# Nanobody mutations against a PqqD family protein

A phenylalanine on one of the target's strands offers both its aromatic ring and its backbone to a binder. The target is a PqqD family protein from unclassified Candidatus Latescibacteria, and the binder is a 121-residue nanobody. All structures and binding effects here are computed, not measured.

Target sequence: MLRKKIRISREQMLGSRPVRNQVLEWKRKDNKVLIVFRRKQSKSIGFLSKIFHIPEKKVVELDSLGARVWQMCDGQHTVEKMIEALVAENKLEYKEAEVALVQFLKTLAQKRMIAFQVPTQRPRKFESAEDK

Starting binder: EVQLVESGGGLVQPGGSLRLSCAASGSILRTFPTAWYRQAPGKGRELVAGITPGGSTVYADSVKGRFTISRDNAKNTLYLQMNSLRPEDTAVYYCAFEDGDPNGDPLILYWGQGTLVTVSS

A model of the two together, with the target as the first chain:
């Protein structure tokens, strides 16, 4: 039985805010990032969808570009802002940066290392309950 | 169109209770894992409680025994019963669901607009 899938537009993708899975340990090392995978004994709850089989211990190193992206996955940057940062910092063509970044983020999200946070549409005029 | 609309937040004294509701569109509650998250001022969003389509639940340690997630599939509504509230429970509470087959799809976390809960004397 096929499960329904919700398609998101390019606009929704660009406005989404990637966020790291809270259960992953990671450290900065110079311009790189080391991500440490451990068999789960943490009290923290990450996403409901969990990371698949991990050996007792595994360390993954992200190069300077991947490390920059990983650090921006703090739930506070839109994908669009992340693209703009990479374009400015690396003198990339925007579309080239968009394609590469979105594919990298999708790979991380497939592995449940991050999630794309997408706000739902408001069904008409709602006032936000947040700070006002 | 995908919609999640939270309600039931408000000001409550420590030790008090509130029940949050989340109106969800279509068959979301029967189709996807759903959850309540919260975000306190100056902090990231954290998972509070979750429920699978099959009815299995999970709770953050900080709320176990005090909070209960439930749903009414006929009304397409997700609930969070919050008892024995403490000042540290003060946050914006968000209804959310997760989309994506773990073996193939990127994880997408859909959020409602949130409802404010303030626990203060």
């Amino acid at each position: 039985m096929l499960r329904k899938k919700i398609r998101i537009s390019r606009e929704q993708m660009l406005g989404s805010r990637p966020v790291r899975n809270q259960v992953l340990e990671w450290k900065r090392k110079d311009n790189k990032v080391l991500i440490v995978f451990r068999r789960k004994q943490s009290k923290s709850i990450g996403f409901l969808s969990k990371i698949f089989h991990i050996p007792e211990k595994k360390v993954v190193e992200l190069d300077s570009l991947g490390a920059r992206v990983w650090q921006m996955c703090d739930g506070q940057h839109t994908v669009e802002k992340m693209i703009e940062a990479l374009v400015a910092e690396n003198k990339l063509e925007y579309k080239e940066a968009e394609v590469a970044l979105v594919q990298f983020l999708k790979t991380l999200a497939q592995k449940r290392m991050i999630a794309f946070q997408v706000p739902t549409q408001r069904p008409r005029k709602f006032e936000s309950a947040e700070d006002k | 169109e995908v919609q999640l609309v939270e309600s039931g937040g408000g000001l409550v004294q420590p030790g008090g209770s509130l029940r949050l509701s989340c109106a969800a569109s279509g068959s979301i509650l029967r189709t996807f894992p759903t959850a309540w998250y919260r975000q306190a001022p100056g902090k990231g969003r954290e998972l509070v409680a979750g429920i699978t389509p099959g009815g299995s639940t999970v709770y953050a340690d900080s709320v176990k025994g005090r909070f209960t997630i439930s749903r009414d599939n006929a009304k397409n509504t997700l609930y969070l019963q919050m008892n024995s509230l403490r000042p540290e429970d003060t946050a914006v509470y968000y209804c959310a669901f997760e989309d994506g087959d773990p073996n193939g799809d990127p994880l997408i976390l859909y959020w409602g607009q949130g409802t404010l809960v303030t626990v203060s004397s």

Numbering is sequential along each chain, not an antibody scheme. Initially, binder residues 107 to 111, running from CDR3 into the framework, pair backbone to backbone with target F116, V118 and T120. Each step mutates the incumbent, the best design so far.

## Step 1: N103E+I108F+L109I

In the binder's CDR3, N103 grazes target F52, I108 rests against I8, F116 and V118, and L109 pairs with the strand. With these mutations, the complex is predicted to form more readily, and the variant becomes the incumbent.

F108 exchanges target V118 for M13, while I109 keeps the pairing and adds F47 and A115. E103 has no steady partner, so fuller hydrophobic packing is the likely benefit.

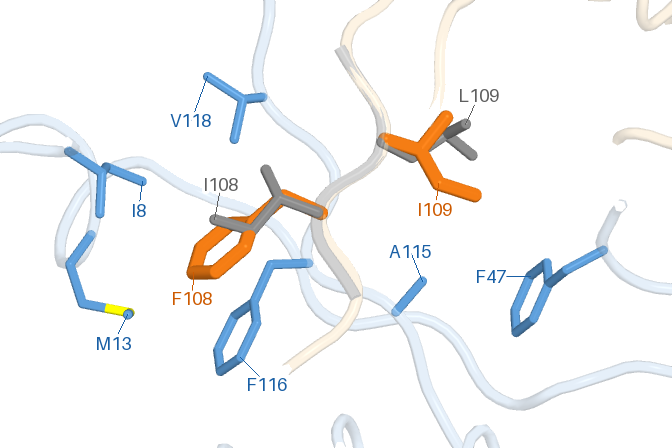
I108F and L109I, old side chains gray and new ones orange, with target I8, M13, F47, A115 and F116 in blue. Only one of the repeated predictions is pictured each time, with dashes for its possible hydrogen bonds; the text goes by what most predictions agree on, which may be fewer bonds.

## Step 2: I51T+G104Q

Binder I51, in CDR2, has no lasting contact, while G104's backbone hydrogen-bonds to target Q110. The modelled variant appears to bind just as tightly, and the incumbent stays.

T51 brushes target L48, and Q104 only skims Q110. Binder E103 gains a backbone bond to Q110, which may compensate.

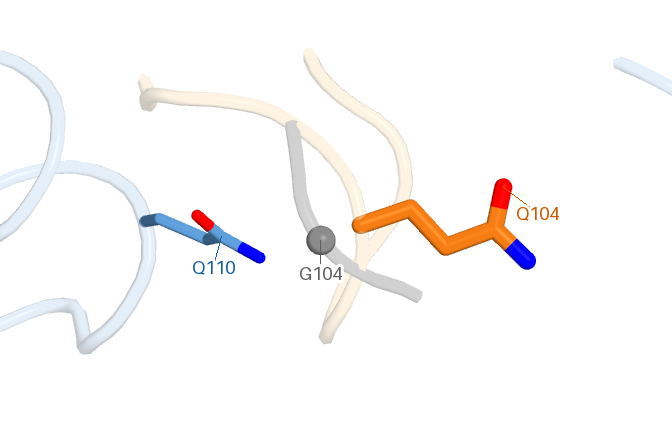
G104Q beside target Q110.

## Step 3: I51T

Taken alone, this mutation of a residue without steady contacts seems not to matter for predicted binding, and is not kept. T51 scarcely reaches target L48, probably too peripheral for its polarity to count.

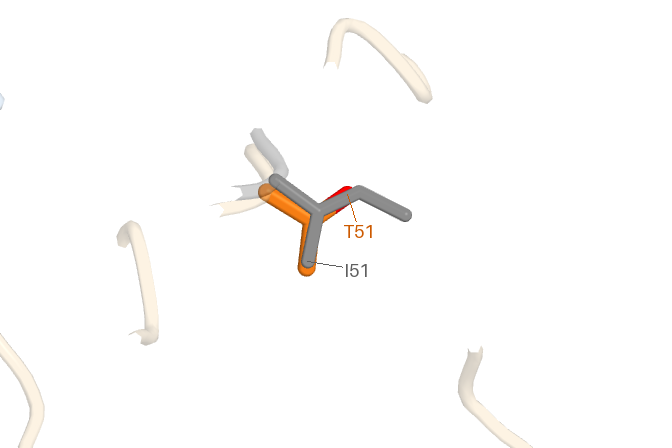
I51T, with no target residue close enough to draw.

## Step 4: Y110D

Binder Y110, ending CDR3, lies against target I6, V118 and T120. Y110D is expected to weaken binding greatly.

No reliable pose emerges. A short, charged side chain presumably cannot cover the largely nonpolar patch beneath the ring.

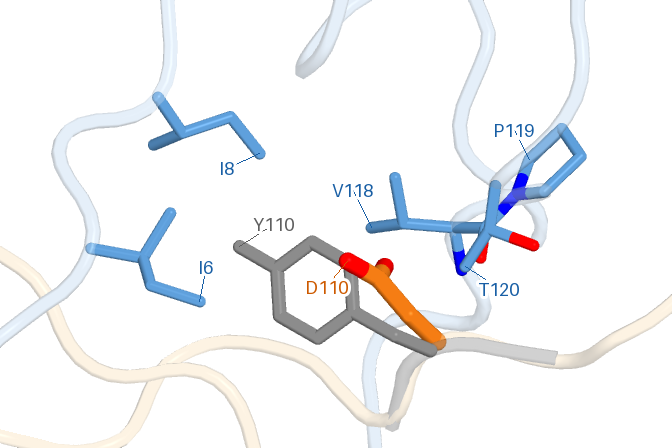
Y110D laid onto the incumbent's pose, near target I6, V118 and T120.

## Step 5: D101Y+Y110M

Binder D101 bonds through its backbone to target R112, and Y110 covers I6, V118 and T120. In prediction, this form performs far worse than the incumbent.

Its placement is uncertain. Flexible methionine may be a poor substitute for a flat ring, but D101Y could also be responsible.

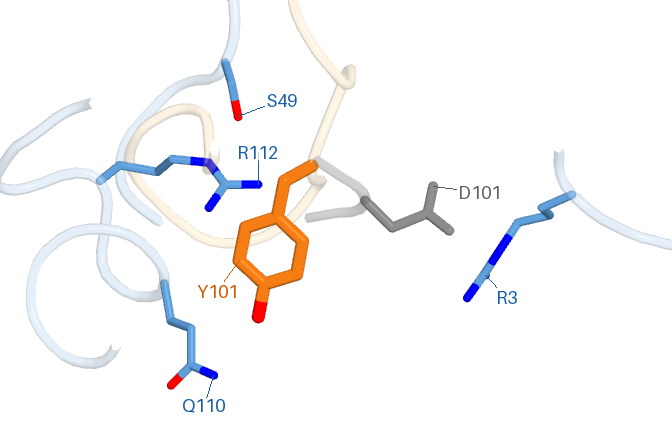
D101Y laid onto the incumbent's pose, near target R3, S49, Q110 and R112.

## Step 6: E98D+L107Y

In CDR3, E98 hydrogen-bonds to the backbone of target L48 and S49, while L107 nestles among F47, S49, R112 and A115. The variant's computed affinity is far below the incumbent's.

No dependable pose results. Aspartate may fall short of the loop, or tyrosine may overcrowd the leucine's niche.

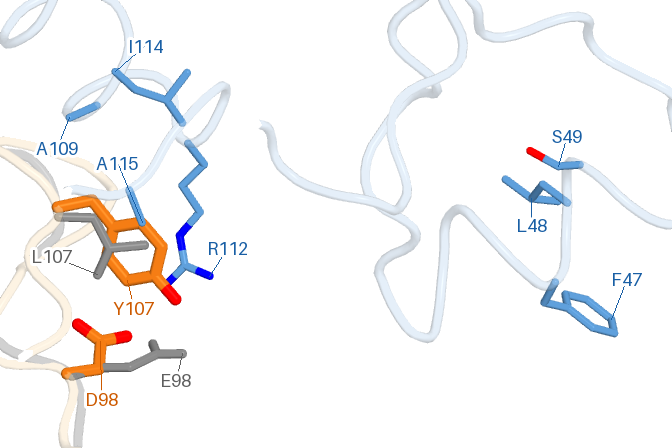
E98D and L107Y among target F47, L48, S49, R112 and A115.

## Step 7: F108I+I109L

Binder F108 touches target I8, M13 and F116, and I109 touches F47 and A115. If both revert, the complex is predicted to form less readily.

Strand pairing survives, but these positions lose target M13, F47 and A115. Since binder E103 remains, the comparison supports F108 and I109 as a pair, without separating them.

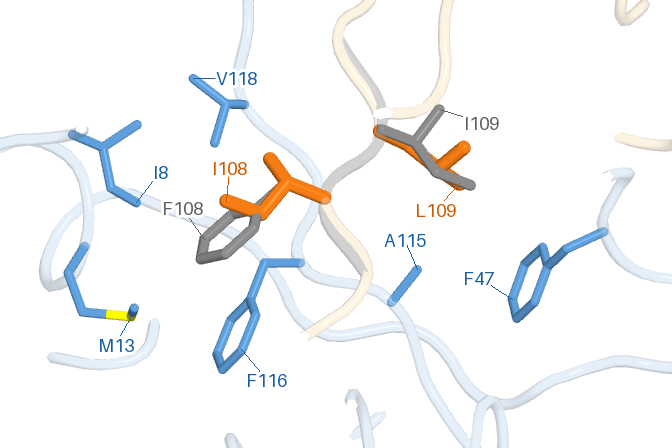
F108I and I109L with target I8, M13, F47, A115 and F116.

## Step 8: F108S

This mutation removes the binder ring that meets target I8, M13 and F116. It seems to hurt predicted binding severely.

The variant cannot be placed with confidence. Small, polar serine probably leaves that hydrophobic pocket unfilled.

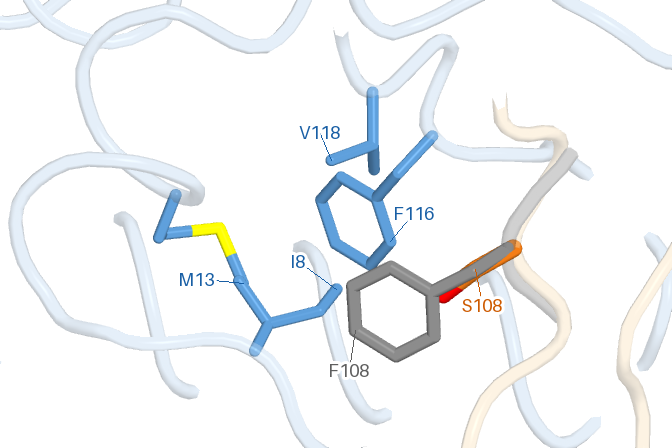
F108S facing target I8, M13, F116 and V118.

## Step 9: E98I

Binder E98 leans on target L48 and bonds to the L48 and S49 backbone. E98I is expected to weaken binding sharply.

I98 finds no steady contact, and binder L107 loses target F47. The carboxylate likely anchors this loop by accepting hydrogen bonds, which a hydrocarbon side chain cannot do.

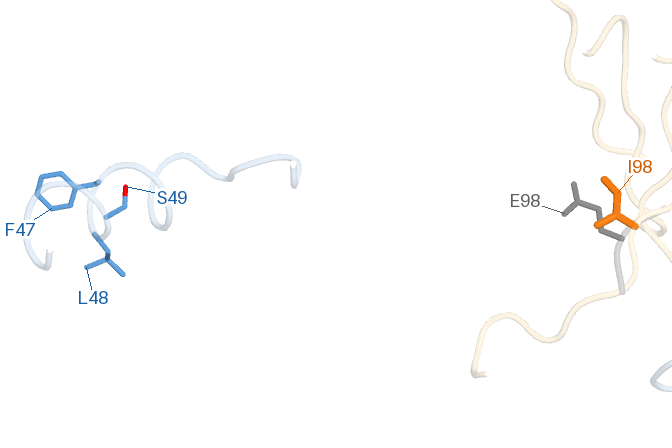
E98I beside target F47, L48 and S49.

## Step 10: G100D+G104A+D105N

These CDR3 residues make backbone bonds to target R112 or Q110, and D105 also forms a salt bridge with K5. The modelled variant performs far worse than the incumbent.

D100 gains a salt bridge to target R112, but the earlier bonds vanish, as does binder L107's bond to A109. Replacing flexible glycines may distort the loop, though D105N could contribute.

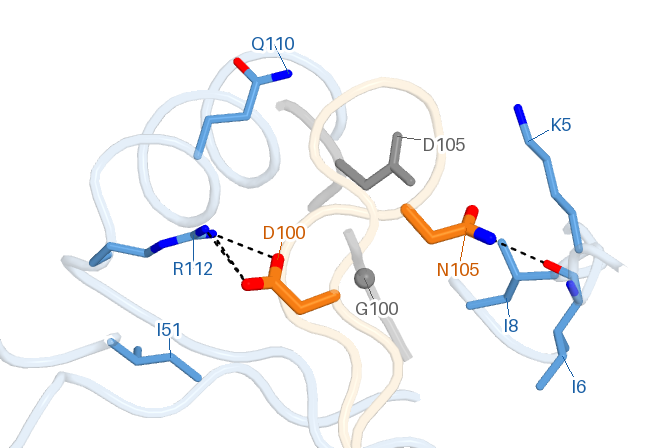
G100D and D105N near target K5, I6, Q110 and R112.

## Step 11: F32N+P102E

F32 in CDR1 contacts target I6, and P102 in CDR3 contacts target F52. Predicted affinity is higher than the incumbent's, and both mutations carry forward.

N32 has no stable partner, but binder V2 now meets I6, and E102's backbone bonds to target R112. Removing proline may let the loop settle more comfortably, although neither mutation is tested alone.

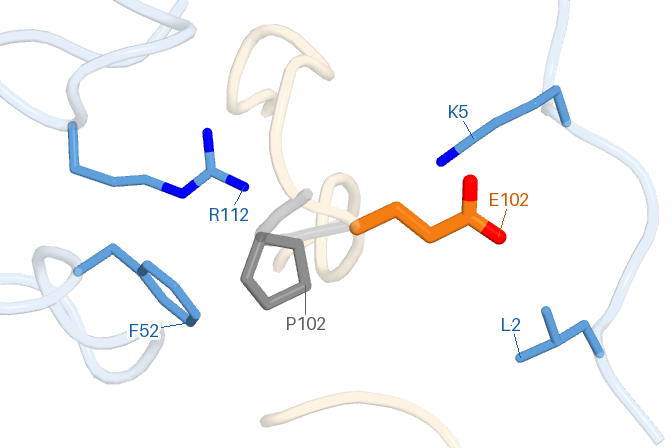
P102E with target L2, K5, F52 and R112.

## Step 12: D99Y

In the incumbent's CDR3, D99 only grazes target K5 and I6. With tyrosine here, the complex is predicted to form more readily, giving a new incumbent.

Y99 packs against both and hydrogen-bonds to the I6 backbone. This broader contact apparently outweighs the lost salt bridge between binder D105 and target K5.

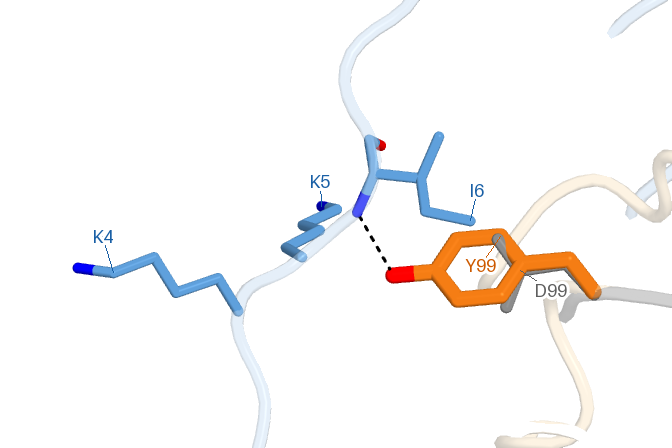
D99Y alongside target K4, K5 and I6.

## Step 13: G50I+F97M+P106W

G50 in CDR2 skims target L48; in CDR3, F97 meets I6, and P106 meets K106 and Q110. The modelled variant appears to bind far less tightly.

Without a trustworthy pose, the cause is unclear. Tryptophan might crowd the target helix, or isoleucine the L48 loop.

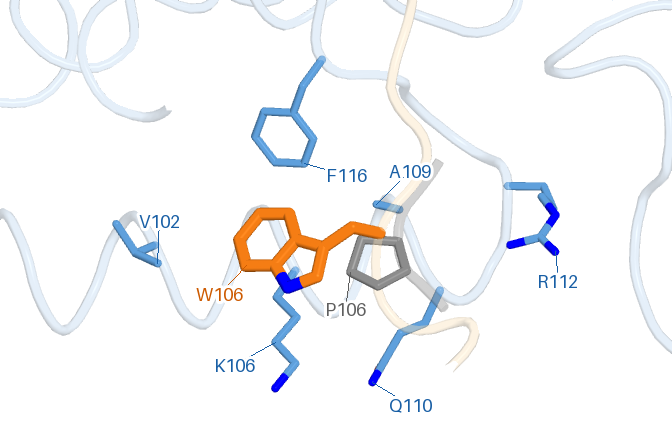
P106W near target K106, A109, Q110 and F116.

## Step 14: E98I

Binder E98 now touches target F47 as well as L48, and bonds to L48 and S49. The mutation again seems to hurt predicted binding badly.

This time I98 packs against target F47, L48 and F52, suggesting that nonpolar contact cannot replace the hydrogen bonds.

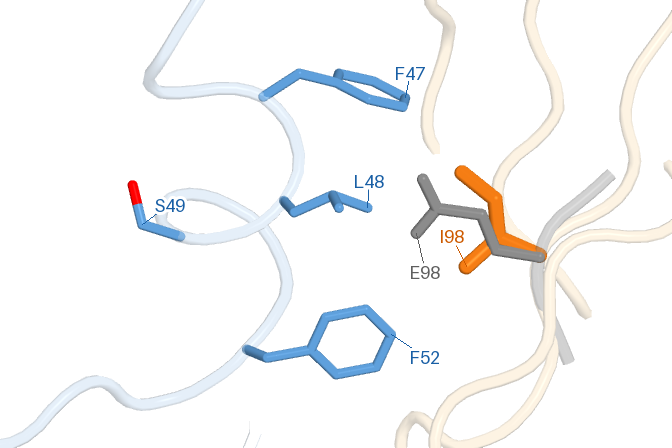
E98I with target F47, L48, S49 and F52.

## Step 15: E98F+P106L+F108S

Binder E98 holds the target's L48 loop, P106 lies on its helix, and F108 occupies the M13 pocket. The combination is expected to weaken binding greatly.

No convincing pose is found. That fits the earlier losses at 98 and 108, leaving P106L's effect unknown.

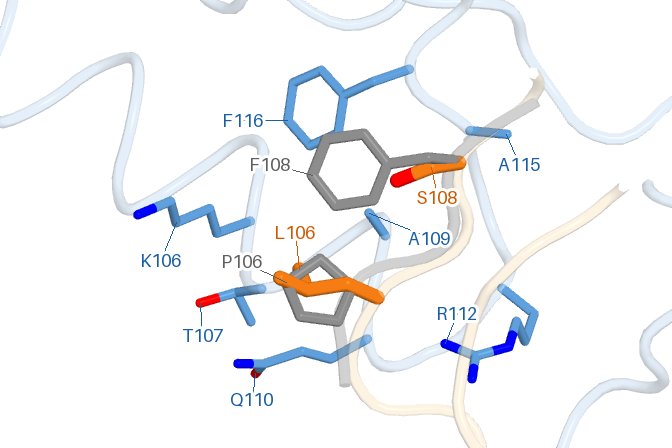
P106L and F108S laid onto the incumbent's pose, near target K106, Q110 and F116.

## Step 16: G50L+G104H+F108Y

Binder G50 brushes target L48, G104 bonds to Q110, and F108 contacts I8, M13 and F116. This form is predicted to perform far worse than the incumbent.

Y108 trades target M13 for V118, H104 loses the Q110 bond, and binder E98 releases L48. The pocket may resist a hydroxyl, or L50 may displace the target loop.

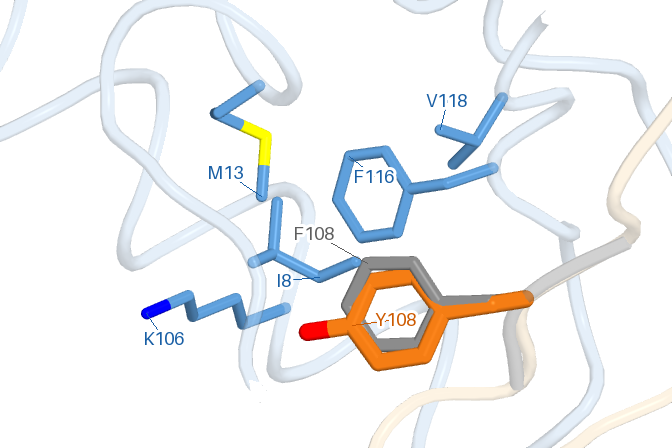
F108Y among target I8, M13, F116 and V118.

## Step 17: T31D+Y59M+E103V

T31 in CDR1 touches target R3, Y59 in CDR2 grazes I45, and E103 in CDR3 now meets F52 and bonds to H53. Computed affinity is about the same, so the incumbent stands.

D31 loses R3, M59 still grazes I45, and V103 keeps only F52. The lost contacts may be minor, or offset by binder D105's restored salt bridge to target K5.

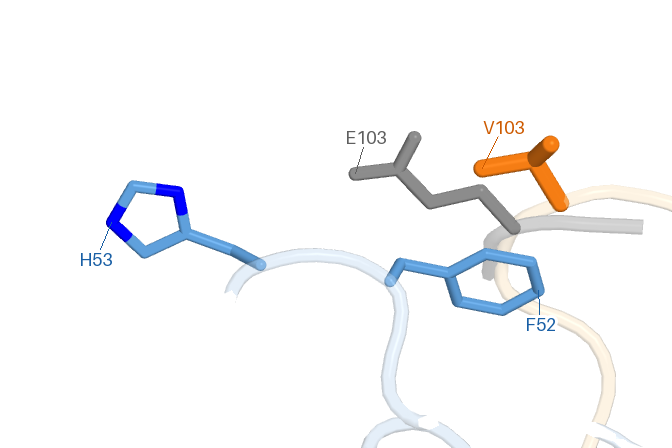
E103V beside target F52 and H53.

## Step 18: Y59R+Y110R

Binder Y59 hardly reaches target I45, whereas Y110 covers I6, V118 and T120. With both arginines, the modelled binder appears to bind far less tightly.

R59 remains marginal, R110 loses target I6, and binder Y99 loses its bond there. Position 110 is the likelier cause, consistent with a preference for an aromatic ring.

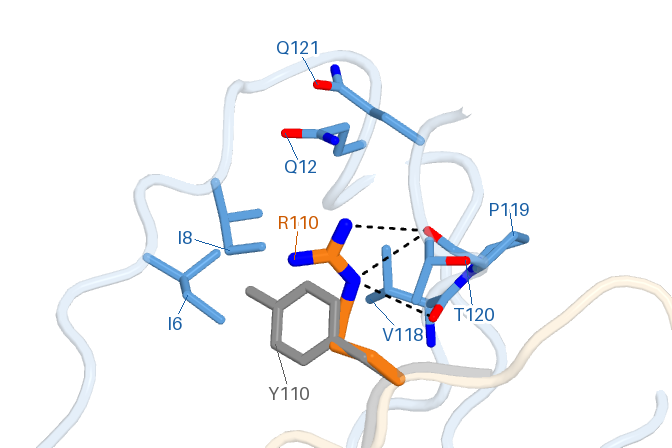
Y110R near target I6, I8, V118 and T120.

## What the target wants

The best design comes from step 12 and carries F32N+D99Y+P102E+N103E+I108F+L109I. Its modelled interface is confident, and its predicted binding is far better than the starting binder's.

Final binder: EVQLVESGGGLVQPGGSLRLSCAASGSILRTNPTAWYRQAPGKGRELVAGITPGGSTVYADSVKGRFTISRDNAKNTLYLQMNSLRPEDTAVYYCAFEYGDEEGDPLFIYWGQGTLVTVSS

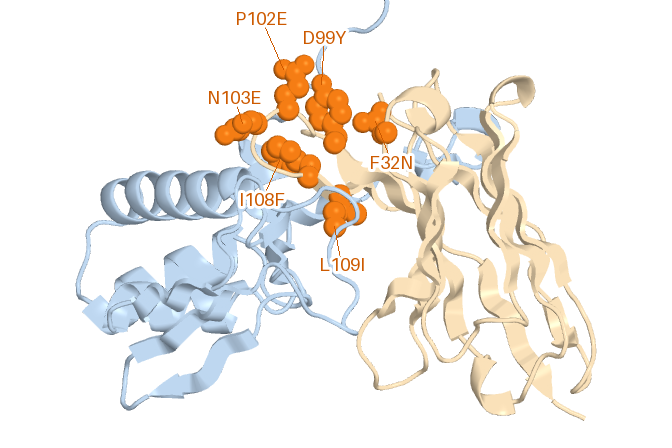
The whole final complex, target pale blue and binder pale orange, with side chains changed from the start as orange spheres.

The predictions favor a CDR3 that pairs with the target's F116 to V118 strand and surrounds it with hydrophobic side chains. On the binder, that means leucine at 107, phenylalanine at 108 reaching target M13, isoleucine at 109, and tyrosines at 99 and 110 against target I6. They also favor glutamate at binder position 98, bonding to the backbone of target L48 and S49.

Binder positions 31, 51 and 103 look tolerant. The models argue against a hydrophobic residue at 98, a small polar one at 108, and charge at 110. Added bulk at 50 or 106 and replacement of G100 also look risky, though that evidence comes only from combined mutations.